Side-chain preferences of a nanobody directed at a CdiI immunity protein

A lone histidine lies among the helices and loops that form the binding site considered here, on a CdiI immunity protein domain-containing protein from Paracoccaceae. All structures and effects on binding were computed, not measured.

Target sequence: MNRAEYEKQMISAAILVFMGYLSHESRLCPALLEDHVDAETGEVFPHGWMARVTDAFCAGRLNQTERDTLLHEAEKHLKPEDDSLSNLIAVSFVENLPPPQEQGYKLIAGYPALLRQYAIVFGTR

Starting nanobody sequence: QVQLVESGGGLVQAEGSLRLSCLVSGDINSGYTMGWYRQAPGKQREFVARINSDGYARYADSVRGRFTISKDNSKKTLYLQMGSLQPEDTAVYYCRLGGLDVYWGQGTQVTVSS

The two are predicted to dock like this:
Amino acid sequence: MNRAEYEKQMISAAILVFMGYLSHESRLCPALLEDHVDAETGEVFPHGWMARVTDAFCAGRLNQTERDTLLHEAEKHLKPEDDSLSNLIAVSFVENLPPPQEQGYKLIAGYPALLRQYAIVFGTR
Amino acid sequence: QVQLVESGGGLVQAEGSLRLSCLVSGDINSGYTMGWYRQAPGKQREFVARINSDGYARYADSVRGRFTISKDNSKKTLYLQMGSLQPEDTAVYYCRLGGLDVYWGQGTQVTVSS
Repeated sequence: MNRAEYEKQMISAAILVFMGYLSHESRLCPALLEDHVDAETGEVFPHGWMARVTDAFCAGRLNQTERDTLLHEAEKHLKPEDDSLSNLIAVSFVENLPPPQEQGYKLIAGYPALLRQYAIVFGTR
Repeated sequence: QVQLVESGGGLVQAEGSLRLSCLVSGDINSGYTMGWYRQAPGKQREFVARINSDGYARYADSVRGRFTISKDNSKKTLYLQMGSLQPEDTAVYYCRLGGLDVYWGQGTQVTVSS
């Protein structure tokens, strides 16, 4: 097994736990999960899922509990290490937030890891 | 480490087409997003198109239906097919690799004449 195949297997476990918790235990946008799992192969499309969850968050379609759960779980799991879950949060949640001109940082106020990543994403070069 | 090199920019007449390429070199870890941004003179850099590792693509409203983002993982190359080009599309186009760190290319100039 080459490194890419090994890393793909490890990625699926952590991401599946995260997606399962937000979708089933916290009932965050549960219908979206079905749209991002291939029914024939079981393959998961977490980045599309996260992007759509982020769209709902930015559009004000999440209630307060759903927003708080999303922000807490994203903050908790966003680490500086190059792991699949941290990358999911960085590129499919934080990067899809409104830019500074639209004050997107206000949506994640109080979450230092998310704010730090936001600065990386929307900062200079 | 990671380097991004854009190519394919140039001068093209309105309603013309152009394809930009971005060659990615270095070790690319899982979970990256690849994208195109552009900056016109005197304006802020703006999002054009982005493609996730899942193949899920997103576009700015101003280019939807005219531009197509794609990637070829075997060639480590990101593409932007631009059709129905207008003078307002004139800008420096930047390739971007997103992750926990963000990498930018040096940009390629696209000029659309009327």

Numbering runs sequentially along each chain, without an antibody scheme. Target residues are marked as such, and all others belong to the nanobody. Each step was compared with the template, the best design up to that point.

1. The CDR1 replacement S30R was predicted to be harmless, but no advance. Serine had only grazed target D82, S84 and N87, and arginine stayed similarly loose beside target D82 and N87, forming no salt bridge. Neighbouring N29 lost its packing against target D82. The starting design remained the template.

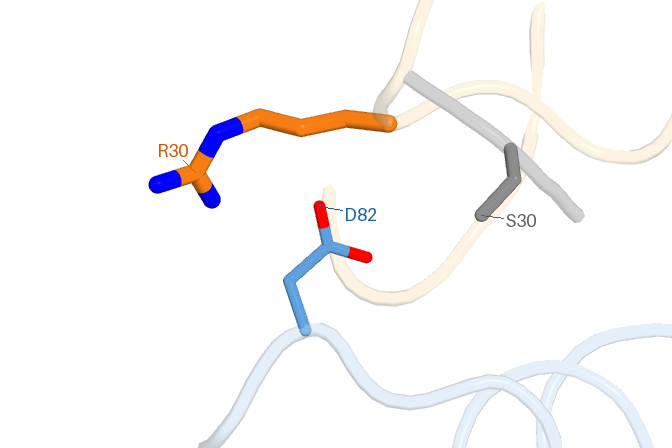
S30R near target D82, with the old binder laid onto the new pose; in the close-ups, old side chains are gray, new ones orange and target residues blue. Here and below, any dashes link polar atoms that lie close in one sampled model; the discussion ignores those that don't recur across predictions.

2. Together, Y32N, D54N and G99S were predicted to be harmful, and no reliable pose emerged. Y32 had lacked steady contacts, whereas the G99 backbone had hydrogen-bonded to target Q117. D54, in CDR2, had packed against target F45 and H47 and hydrogen-bonded to the backbone of target H47 and G48. Losing its carboxylate was a plausible cause, though the replacements could not be separated.

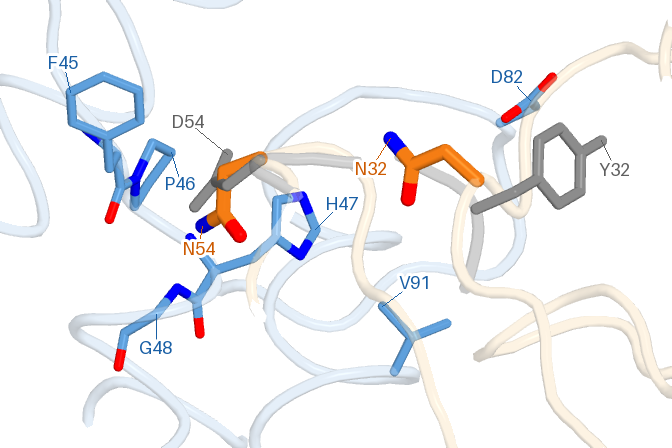
D54N and Y32N laid onto the earlier pose, with target F45, H47, G48, D82 and V91.

3. Combining T33D, R96N and G98D was predicted to be severely harmful. T33 had rested on target V91, R96 had formed a salt bridge with target E95, and G98 had skimmed both. The variant could not be placed with confidence. Removing a positive charge and adding negative ones near a glutamate may have introduced repulsion.

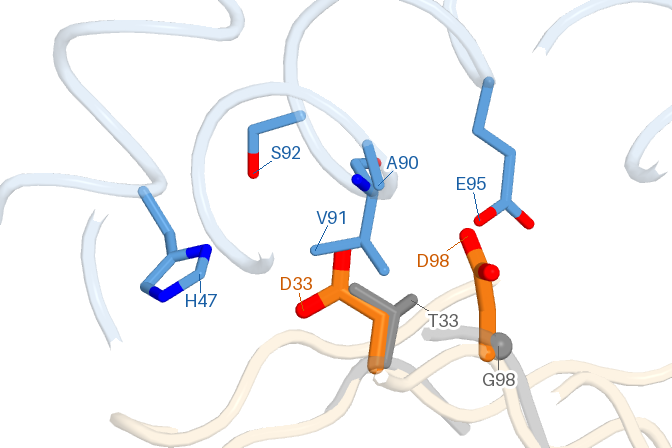
T33D and G98D laid onto the earlier pose, near target V91 and E95.

4. On its own, D54Q was predicted to be harmful. Glutamine is longer than aspartate and uncharged, and no dependable pose was found for it. A short carboxylate is well suited to accepting hydrogen bonds from backbone amides, which probably explained the fit of D54 against target H47 and G48.

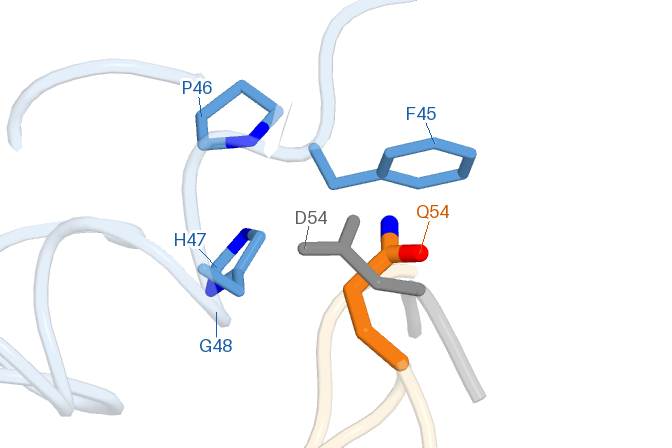
D54Q beside target F45, P46, H47 and G48.

5. The combination of N29S, S30R and G99T was predicted to be helpful and became the template. S29 gave up the asparagine's contacts with target D82, while R30 now packed against target I11, D82, D83 and N87 and hydrogen-bonded to the target D82 backbone. T99 lost the glycine's bond to target Q117 and made only glancing contacts. Elsewhere, T33 exchanged packing on target V91 for a bond to its backbone, R50 lost its salt bridge to target E95, and S53 its bond to target H47. Since S30R alone had been neutral, no single replacement could be credited.

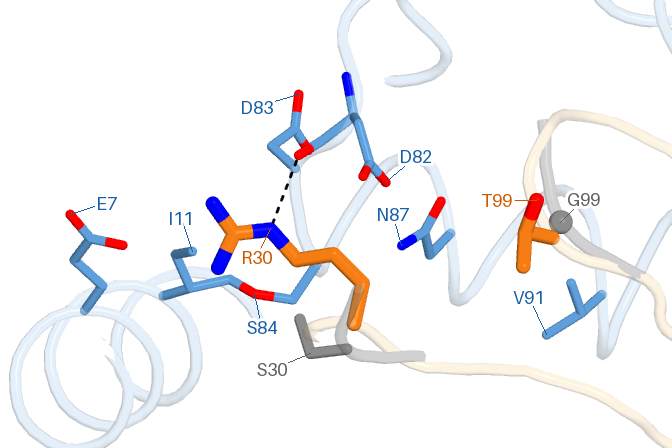
S30R and G99T, with target I11, D82, D83, N87 and V91.

6. R58K was predicted to be harmless, leaving the template unchanged. Lysine kept the arginine's salt bridge with target D55 and also packed against it, while Y56 gained a hydrogen bond to the same residue. A positive charge therefore seemed to matter more here than the group carrying it.

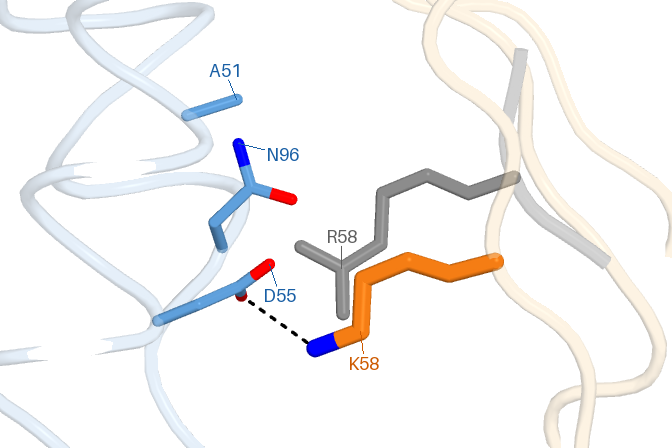
R58K near target A51, D55 and N96.

7. For N52H, the predicted effect was harmful. Asparagine had packed on target H47 and hydrogen-bonded to its backbone. Histidine instead lay against target A51 and S92, bonding to the latter, and R50 recovered its salt bridge with target E95. These gains apparently did not make up for the lost hold on target H47.

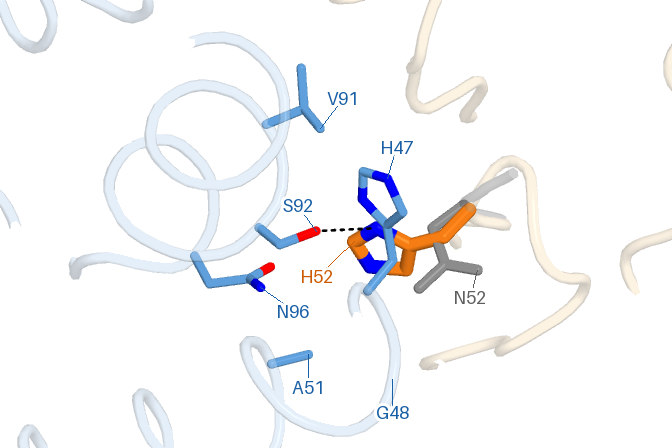
N52H among target H47, A51 and S92.

8. D54Y was predicted to be very harmful and yielded no trustworthy pose. An aromatic ring might seem a good partner for target F45 and H47, but tyrosine is bulky and lacks the carboxylate that had bonded to the nearby backbone. As with glutamine, the result suggested a need for a compact acid.

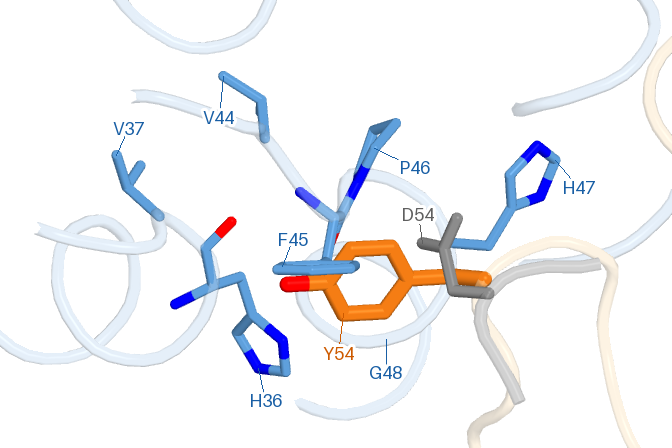
D54Y laid onto the earlier pose, beside target F45, H47 and G48.

9. The prediction for T33R was strongly harmful. Threonine had hydrogen-bonded to the backbone of target V91, and the arginine variant had no well-defined pose. Although target E95 offered an opposite charge nearby, there was probably too little room for so long a side chain.

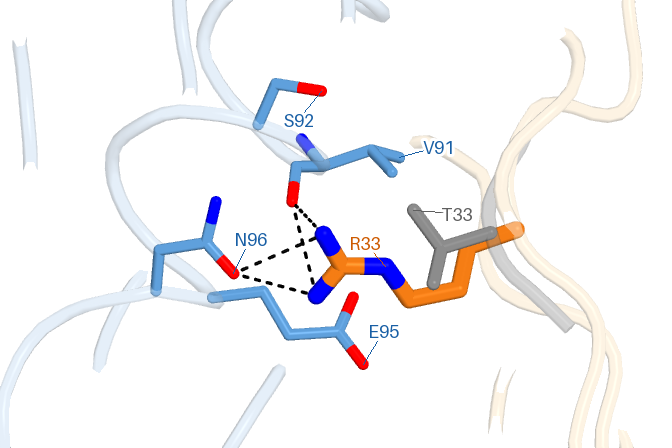
T33R near target V91, S92, E95 and N96.

10. G31E was predicted to be helpful and was carried forward. Glycine had scarcely reached target H47, N87 and V91. Glutamate packed against target I15, S84 and N87 and hydrogen-bonded to target H47, apparently filling vacant space while giving the histidine a partner. Hydrogen bonds also appeared from S29 to target D82, from S53 to target H47 and from the L100 backbone to target N87, although L100 lost its packing on target D82.

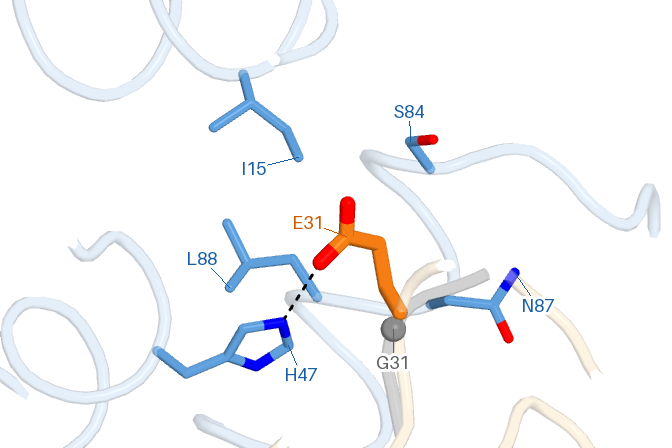
G31E among target I15, H47, S84 and N87.

11. Y56S was predicted to be markedly harmful. The tyrosine had lain against target G48 and A51, small residues that leave a surface suited to a flat ring. Serine merely brushed target R52, and the nanobody shifted. D54 formed a salt bridge with target R52, and R50 and N52 made new contacts with target N96, but S29, R30 and E31 lost contacts with target D82, M10 and I15, respectively. The ring thus seemed to help position the whole nanobody.

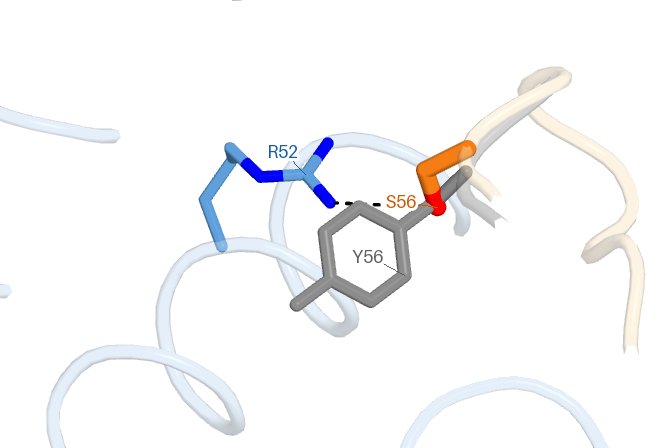
Y56S near target R52, with the old binder laid onto the new pose.

12. With T33S, the predicted effect was helpful, and this variant became the template. Threonine had by then packed on target V91 and E95 and bonded to the target V91 backbone. Serine kept the packing on target V91 but hydrogen-bonded to target E95, while Y56 gained contact with target H47. Removing the methyl group may have let the hydroxyl orient better in a tight space.

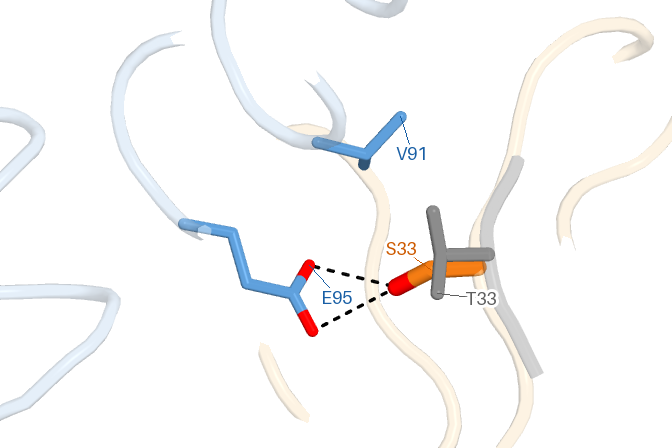
T33S beside target V91 and E95.

13. Made jointly, S33N, S53L and R96E were predicted to be highly harmful. N33 bonded to the target V91 backbone in place of target E95, and L53 packed on target H47 without the serine's hydrogen bond. R96 had formed a salt bridge with target E95 and bonded to the target V121 backbone; E96 found a salt bridge with target R125 but brought a like charge close to target E95. Repulsion was a likely contributor, although it was not tested separately.

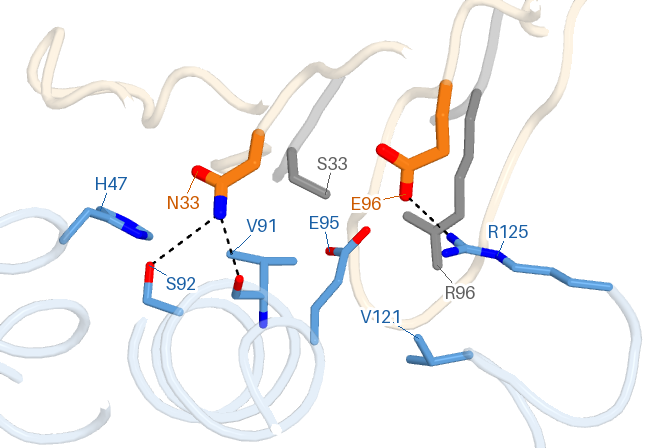
S33N and R96E, with target V91, E95, V121 and R125.

14. The charge reversal E31R was predicted to be seriously harmful. Arginine kept packing on target N87 and bonded to it through its own backbone, but lost the glutamate's packing on target I15 and S84 and its bond to target H47. Y56 also lost contact with that histidine. The pocket appeared to favor a hydrogen-bond acceptor over a longer, positive donor.

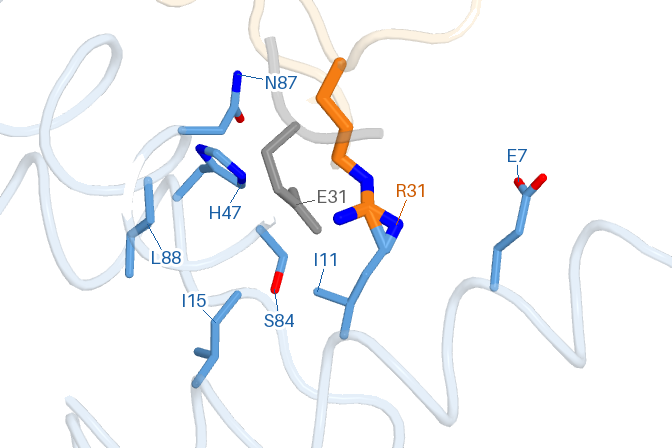
E31R among target I15, H47, S84 and N87.

15. D54R, R58K and T99I were together predicted to be very harmful, and no credible pose remained. D54 had held target F45 and H47, R58 had engaged target D55 and N96, and T99 had made only light contacts. Because R58K had been tolerated earlier and other replacements of D54 had not, D54R was the likeliest cause, though T99I could not be excluded.

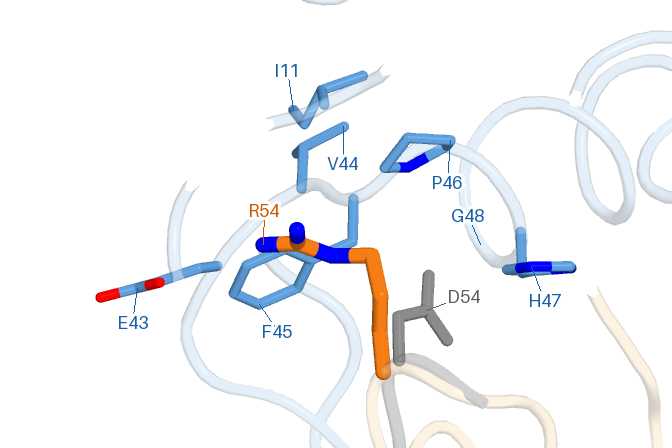
D54R laid onto the earlier pose, near target F45, H47 and G48.

16. In CDR3, V102P was predicted to be harmful. Proline packed on target I120 just as valine had. Y56 lost contact with target H47, while N52, D54 and L100 gained contacts with target S92, G48 and N87, respectively. The contacts offered no clear explanation, although proline may have constrained the loop backbone.

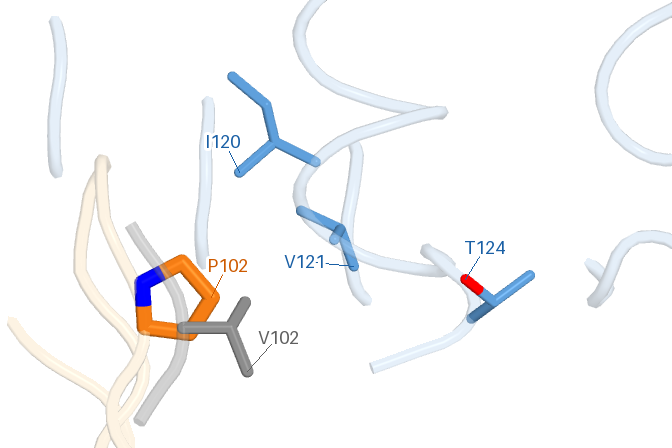
V102P beside target I120, V121 and T124.

The best design was the template from step 12, carrying N29S, S30R, G31E, T33S and G99T. It had a confidently modelled interface and was predicted to be a large improvement on the start.

Final nanobody sequence: QVQLVESGGGLVQAEGSLRLSCLVSGDISREYSMGWYRQAPGKQREFVARINSDGYARYADSVRGRFTISKDNSKKTLYLQMGSLQPEDTAVYYCRLGTLDVYWGQGTQVTVSS

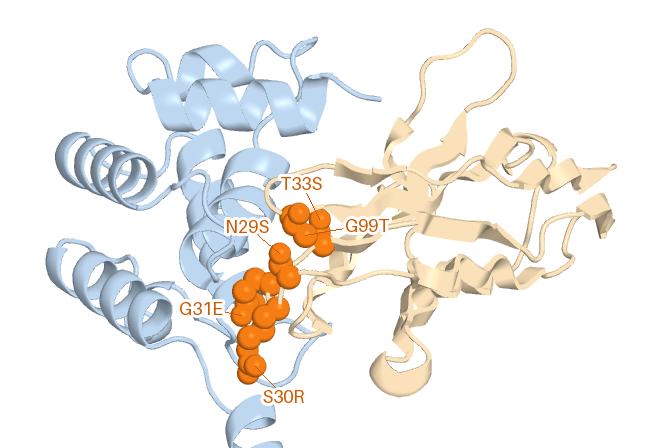
The final complex, with the target pale blue, the nanobody pale orange and side chains that differ from the start as orange spheres.

Overall, the predictions favored surrounding target H47 with closely fitted partners: glutamate at nanobody position 31, asparagine at 52, aspartate at 54 against the target backbone, and tyrosine at 56 over target G48 and A51. S53 added a hydrogen bond to the histidine. Near target V91 and E95, they favored a small hydroxyl at 33, with serine preferred to threonine. R50 and R96 paired with target E95, and either arginine or lysine at 58 suited target D55. S29, R30, L100 and V102 completed the modelled interface, though the separate contributions of most of these remained uncertain.

The predictions argued against replacing D54, placing arginine at 31 or 33, enlarging N52 to histidine, reducing Y56 to serine or putting proline at 102. On the evidence of combined replacements only, they also disfavored added negative charge near target E95.